Side-Chain Preferences of a Nanobody Modeled Against Ribosomal Protein uL24

The starting design is a 113-residue nanobody that rests all three of its CDR loops on strands and loops of uL24, a protein of the bacterial large ribosomal subunit. The structures are computed rather than measured, so every effect on binding is a prediction.

Target sequence: MKMYRIRKDDKVMVIAGKDAGKIGKVLKILRKKDRVLVEKTNMVKRHMRPNPYAQQPGGIVEKEMPIHVSNVMVVCSACGKATRVGYKTIESEGKEKKVRFCKKCNEVME

Starting nanobody: DVQLQASGGGSVQAGGSLRLSCVASQNISNFLLMGWYRQVPGSQRERVALIVDDRLNYAGSVEGRFTISRDNAKNSIYLQMNNLKPEDSAVYYCRAYNSYDYWGQGTQVTVSS

The predicted pose of the binder on its target:
């Protein structure tokens, strides 16, 4: 399986559209659509019906909607800068392993 | 550490123009994000105009009237505001992002009918 440049729990910045400039954590990756859900980003309001069996009173809730991966950049955990992800092969436990790295600080990214 | 100093606010009548300036204390030419937000008391700051990864991004309410620009030699960003409306009245804040998120103190813009 090819390594995807964005992973769940990555910190990302939205770089285009109405949410440009927002920073959030990746909640879910929709690989087939090349989209991600980013925490508190691209929000919509949805009316939720009351559910007395779950003790939910209902009302208006906000939910994240998917954003195309081309509209986000990963924020490196090591240097804190938004970066484009590179790939390199390292030796780990006697095996070659392909890993992401930050193109700005050259630190390996998990 | 980067400090941002915003200036150029003031009072104008509707239809008027203002030019905001934001001077950084150090080189910001390679920052990922630079731009302007605004805030009316009791509301959250809202995006006005940004340069993100060298792309221009405007809020719909200001598109065609406002122009963001930068001068890397002066470590400054600007917001040219034309055809101002009373709805544009707010405190305008400049922002820059690299390793950290930097904000200026803001400059007041007041547009009267």
């Amino acid at each position: 399986m090819k390594m995807y440049r964005i992973r769940k729990d990555d910190k990302v910045m939205v770089i285009a559209g109405k949410d440009a400039g927002k920073i959030g954590k990746v909640l879910k990756i929709l690989r087939k659509k090349d989209r991600v859900l980013v925490e508190k980003t691209n929000m919509v309001k949805r009316h939720m019906r009351p559910n007395p069996y779950a003790q939910q009173p209902g009302g208006i809730v906000e939910k994240e909607m998917p954003i195309h991966v081309s509209n986000v950049m990963v924020v490196c955990s090591a240097c804190g800068k938004a970066t484009r992800v590179g790939y390199k092969t390292i030796e780990s436990e006697g095996k070659e392993k392909k890993v992401r790295f930050c193109k700005k600080c050259n630190e390996v990214m998990e | 550490d980067v400090q941002l100093q915003a200036s150029g606010g003031g009072s104008v009548q509707a239809g008027g123009s203002l030019r905001l300036s934001c001077v950084a204390s150090q080189n910001i030419s390679n920052f990922l994000l630079m731009g302007w937000y605004r805030q009316v008391p009791g509301s959250q700051r809202e995006r006005v105009a940004l340069i993100v990864d060298d792309r221009l991004n405007y809020a719909g309410s200001v598109e065609g009237r406002f122009t963001i620009s930068r001068d890397n030699a002066k470590n400054s960003i600007y917001l040219q505001m034309n055809n101002l409306k009373p709805e544009d009245s707010a405190v305008y804040y400049c922002r820059a992002y690299n390793s950290y998120d930097y904000w200026g103190q803001g400059t007041q813009v007041t547009v009267s009918s």

Numbering is sequential along each chain and follows no antibody scheme. In CDR1, L32 lies against the target's M13, M73 and A82, and L33 against its M13 and G21. In CDR2, L50 meets target A20, V52 target I15 and D53 target M73, while N57 touches target A20 and hydrogen-bonds to the backbone of target G17. In CDR3, Y97 covers target M13 and I23, and R95 bonds to the backbone of target G21. Framework R47 leans on target K18 and bonds to its backbone. Each mutant is built from and compared with the baseline, the best design so far, and all substitutions are in the nanobody.

The first mutant is Y97V/N98A, in CDR3, where Y97 covers target M13 and I23 and N98 only grazes target G80 and K81. It is predicted to bind worse. No reliable placement emerges, so its contacts are unknown. Valine may be too short to replace the ring, though the alanine could also contribute.

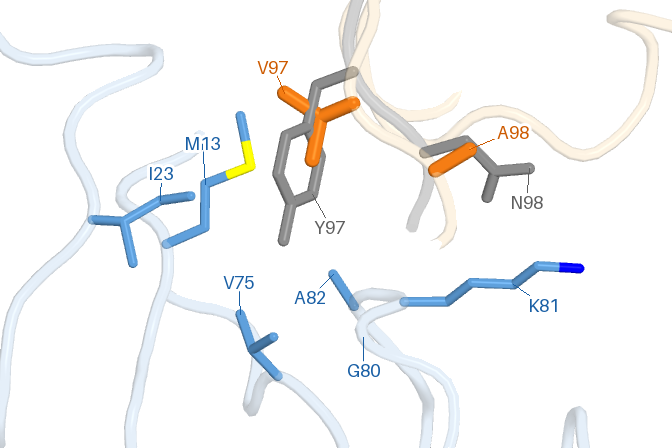
Y97V/N98A near target M13, I23, G80 and K81, with old side chains in gray, new ones in orange and target residues in blue. Here and below, any dashes link polar atoms that lie close in one sampled model; only those that persist from model to model count as bonds in the text.

L32R/Y97F alters the leucine on target M13, M73 and A82 and the tyrosine on target M13 and I23. This mutant ranks far lower, and its position on the target is uncertain. A charged arginine seems ill suited to so nonpolar a patch, but its cost cannot be separated from that of losing the tyrosine hydroxyl.

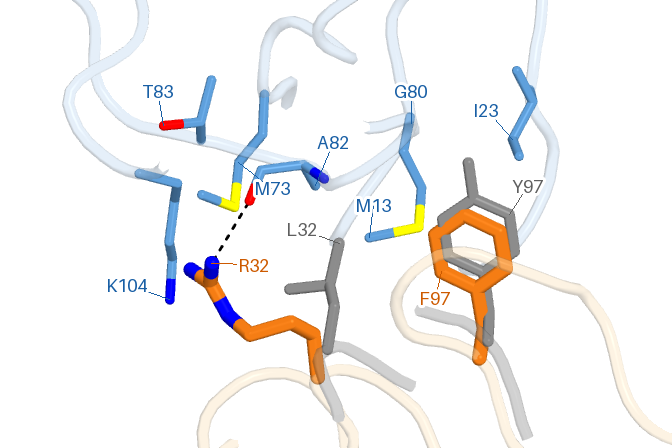
L32R/Y97F with target M13, I23, M73 and A82.

In L33Y/S99G, the leucine being replaced contacts target M13 and G21, and the serine brushes target C79, G80 and K81. The pair is computed to be strongly unfavorable and yields no dependable complex. Tyrosine may crowd the space beside target G21, and glycine may loosen CDR3.

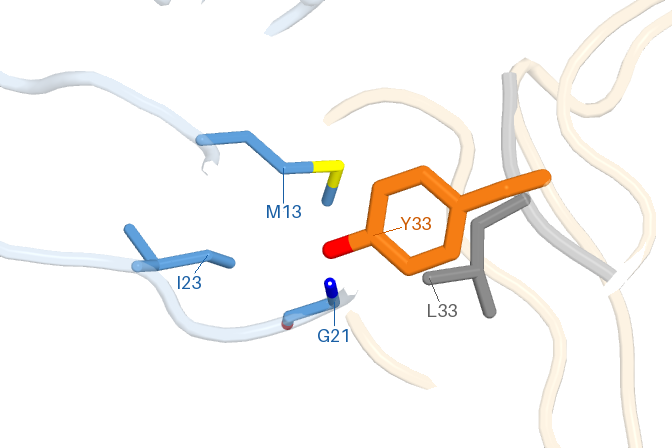
L33Y laid onto the baseline pose, with target M13, G21 and I23.

D53N/D54G changes neighboring aspartates in CDR2, of which D53 touches target M73 and D54 has no lasting contact. The mutant is predicted to bind better and becomes the baseline. N53 reaches target I15 as well as M73, while G54 stays clear of the target. A neutral amide probably costs less than a carboxylate to place beside nonpolar side chains, and glycine may ease the turn of the loop. Either could account for the gain.

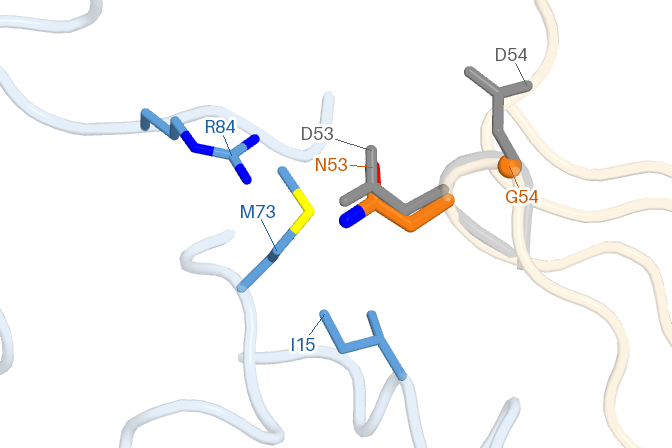
D53N/D54G with target I15, M73 and R84.

V52I/N98D modifies the valine on target I15 and the asparagine that skims target G80 and K81. The result is a better predicted binder, and both substitutions are carried forward. I52 keeps target I15 and extends to target A20, D98 lies against target K81 and forms a salt bridge with it, and Y97 gains a hydrogen bond to the backbone of target G80. Fuller nonpolar packing and a complementary charge are both plausible causes, and their shares are unresolved.

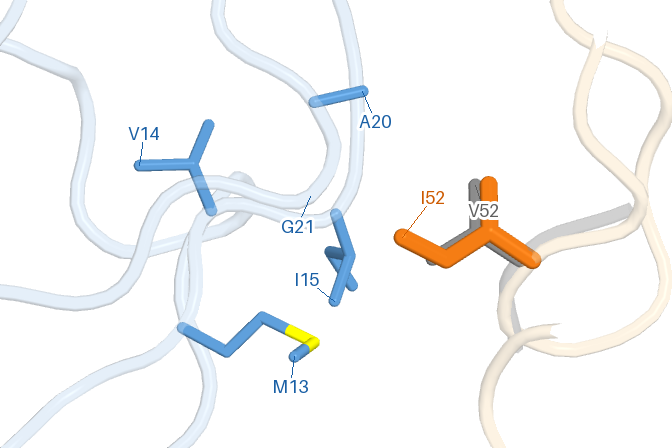
V52I with target I15, A20 and their neighbors.

I52V/Y97P replaces the isoleucine on target I15 and A20, along with the tyrosine that covers target M13 and I23 and bonds to target G80. Binding is predicted to be much weaker. V52 retains only target I15, and P97 only target M13. Nearby, S99 leaves target G80, and L32 trades target A82 for M73. Since valine served at position 52 in earlier baselines, the likelier main cause is proline, which removes the ring and constrains the backbone.

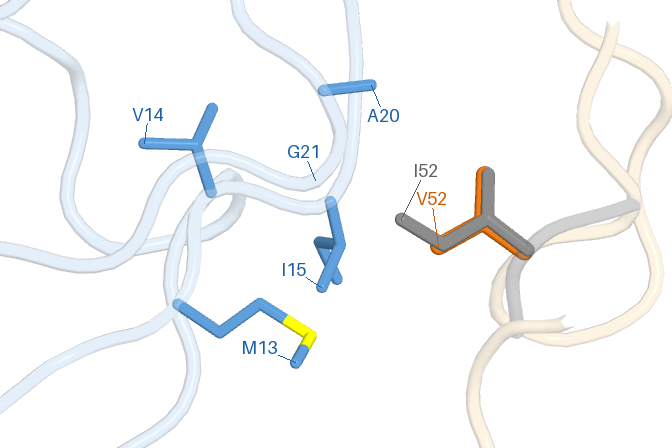
I52V with target I15, A20 and their neighbors.

R95Y/Y97F changes the CDR3 residues that hydrogen-bond to the backbone of target G21 and G80, respectively, with Y97 also covering target M13 and I23. The mutant is a far poorer predicted binder, with no well-defined pose. Phenylalanine keeps a ring but has no hydroxyl, and tyrosine lacks the flexible reach of arginine, so both polar anchors may be compromised.

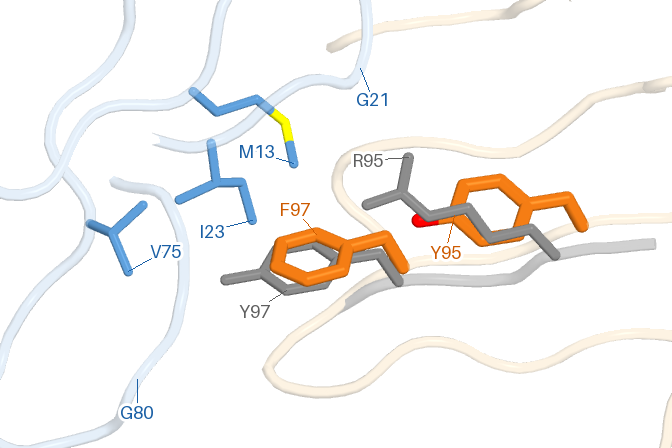
R95Y/Y97F with target M13, G21, I23 and G80.

M34L concerns a CDR1 methionine that makes no sustained contact with the target. It ranks about level with the baseline and is not adopted. Leucine also stays out of the interface, as might be expected of a conservative exchange away from the contact surface.

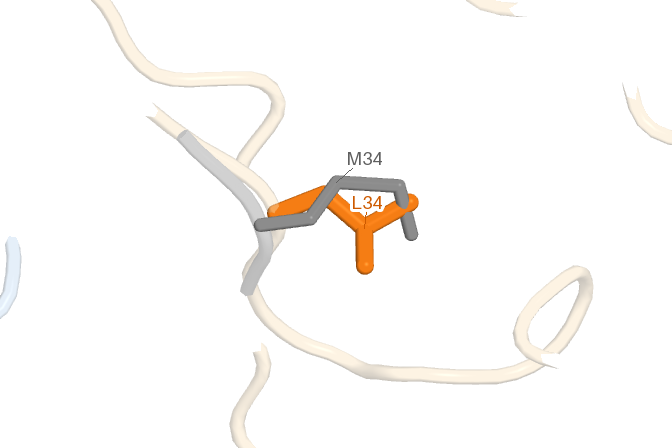
M34L, with no target residue close enough to be drawn.

In L50M/R95L, the original leucine rests on target A20 and the arginine bonds to the backbone of target G21. The mutant is predicted to bind far worse, and where it sits is unclear. A leucine side chain cannot donate the hydrogen bond that R95 supplies, and the longer methionine may fit less neatly against the small alanine.

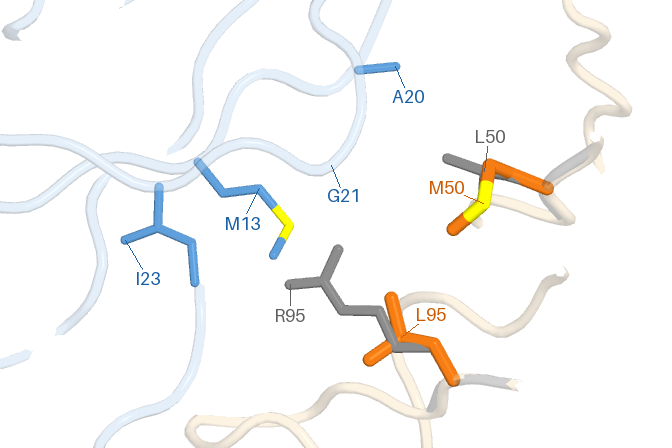
L50M/R95L laid onto the baseline pose, with target M13, A20, G21 and I23.

L32Y/L33Q exchanges both CDR1 leucines, which in this baseline share target M13, with L32 also on target A82. The combination is computed to be highly unfavorable, and no trustworthy arrangement is found. A bulky ring and a polar amide probably match the surface around the methionine less well than compact aliphatic side chains do.

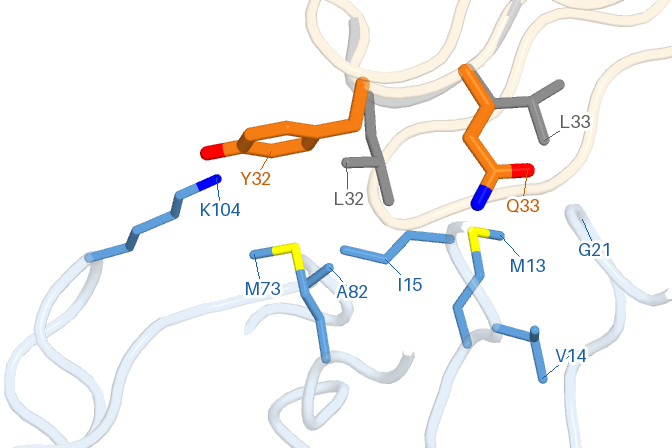
L32Y/L33Q laid onto the baseline pose, with target M13, G21, M73 and A82.

N57Q/Y97H substitutes the asparagine bonded to the backbone of target G17 and the tyrosine that contacts target M13, I23 and G80. This mutant ranks much lower. Q57 bonds to the backbone of target I15 instead and touches target A20, while L50 loses target A20 and N53 loses target I15. H97 still covers target M13 and I23 but makes no bond to G80. The longer amide may displace its CDR2 neighbors, and histidine may be too short to bridge what tyrosine does.

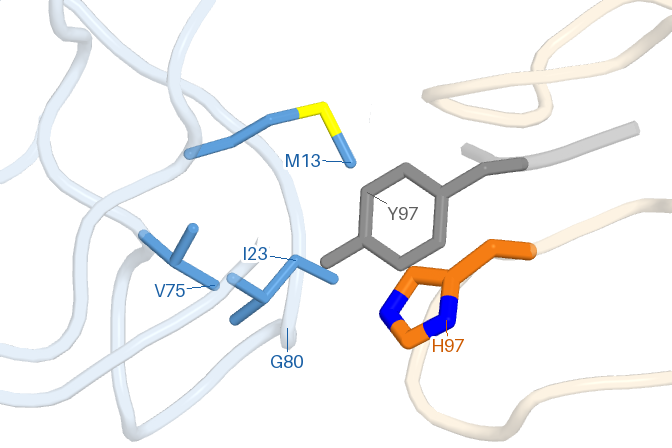
Y97H with target M13, I23, V75 and G80.

L33H/N53A acts on the leucine against target M13 and the asparagine against target I15. It is predicted to bind much more weakly. Yet H33 and A53 keep those partners, while L32 adds target M73 and I52 adds target M13, so the contacts do not explain the result. One possibility is that a polar imidazole is costly to bury against methionine.

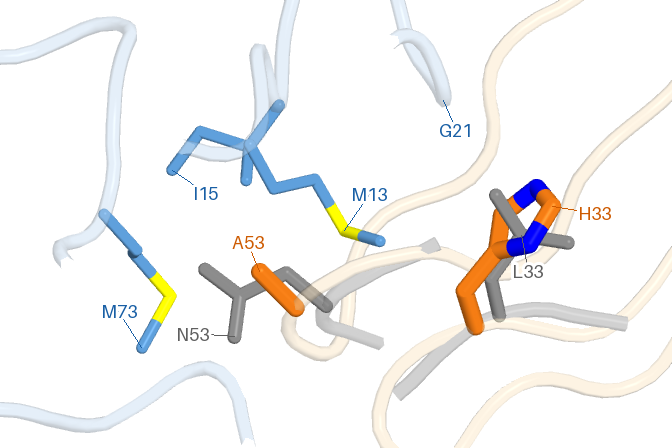
L33H/N53A with target M13, I15, G21 and M73.

Y97T/S99F replaces the tyrosine spanning target M13, I23 and G80 and the serine that now rests on target G80. The prediction is for far worse binding, without a credible bound structure. Threonine probably leaves much of the nonpolar surface uncovered, and phenylalanine may be too large to lie where serine does.

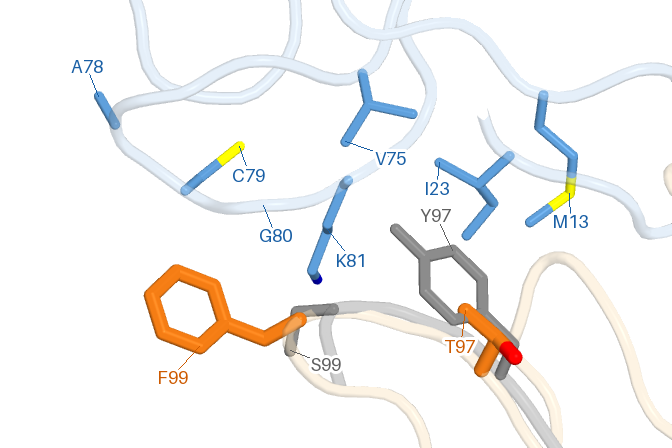
Y97T/S99F with target M13, I23, G80 and K81.

L50P changes only the leucine on target A20. It is computed to be very unfavorable. P50 has no persistent target contact, N53 loses target I15, and N57 gives up its bond to target G17. In partial exchange, N57 touches target A20 and the nanobody's Y37 bonds to that residue's backbone. These scattered changes suggest that proline, which lacks a backbone NH, distorts the strand supporting CDR2 as well as removing a contact.

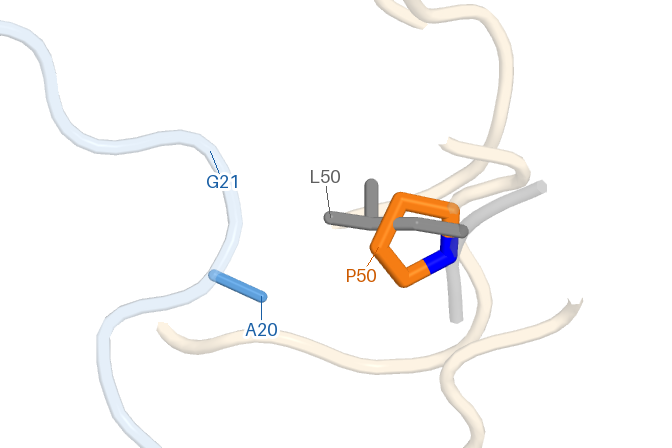
L50P with target A20 and G21.

L32I changes only the leucine on target M13 and A82. The mutant is predicted to bind more tightly and becomes the baseline. I32 holds both partners and also reaches target M73. Because the two side chains are isomers, the gain probably comes from shape, with the β-branch fitting this patch more closely. Touching target M73 is not enough in itself, since L32 does so in some lower-ranked mutants.

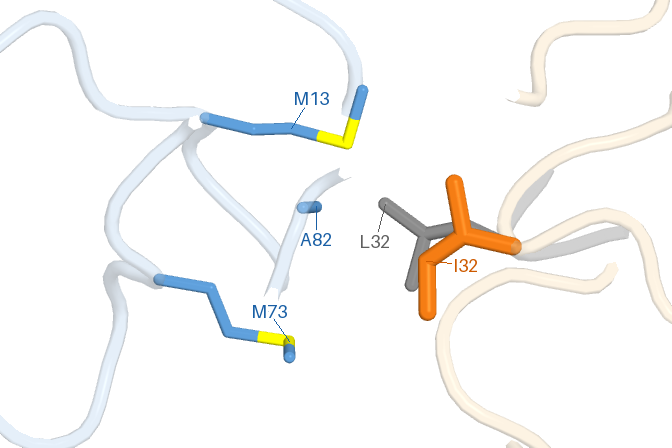
L32I with target M13, M73 and A82.

I52Y/N53V alters the isoleucine on target I15 and A20 and the asparagine that here contacts target I15 and M73. It is a much poorer predicted binder and cannot be placed with confidence. Tyrosine may overfill a space that accommodates valine or isoleucine, and a β-branched residue at position 53 may strain the turn.

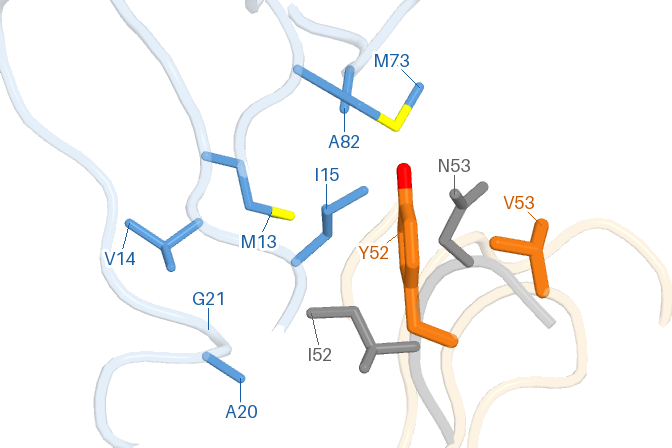
I52Y/N53V laid onto the baseline pose, with target I15, A20 and M73.

The best design overall carries L32I/V52I/D53N/D54G/N98D. It is predicted to bind far better than the starting nanobody, and its interface is modeled with confidence.

Final nanobody: DVQLQASGGGSVQAGGSLRLSCVASQNISNFILMGWYRQVPGSQRERVALIINGRLNYAGSVEGRFTISRDNAKNSIYLQMNNLKPEDSAVYYCRAYDSYDYWGQGTQVTVSS

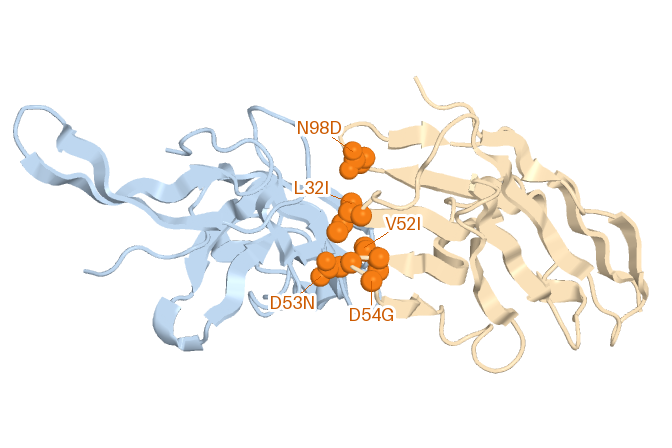
The whole final complex, with the target in pale blue, the nanobody in pale orange and side chains that differ from the start as orange spheres.

The predictions favor a binder that covers the target's nonpolar surface with closely fitting side chains. Around target M13, this means isoleucine at nanobody position 32, leucine at 33 and tyrosine at 97, which also reaches target I23 and G80. Over target I15 and A20, it means leucine at 50, isoleucine at 52 and a neutral asparagine at 53, followed by glycine. Polar anchors complete the modeled interface: R47, N57 and R95 bond to the backbone of target K18, G17 and G21, respectively, and D98 pairs with target K81 beside a small serine at 99. R47 is never varied, and only the effects of L32I, M34L and L50P are isolated, so most of these preferences rest on paired substitutions. Within that limit, the predictions argue against charged, polar or bulky replacements at 32 and 33, aromatic rings at 52 and 99, proline at 50, a longer amide at 57, and any loss of R95 or Y97.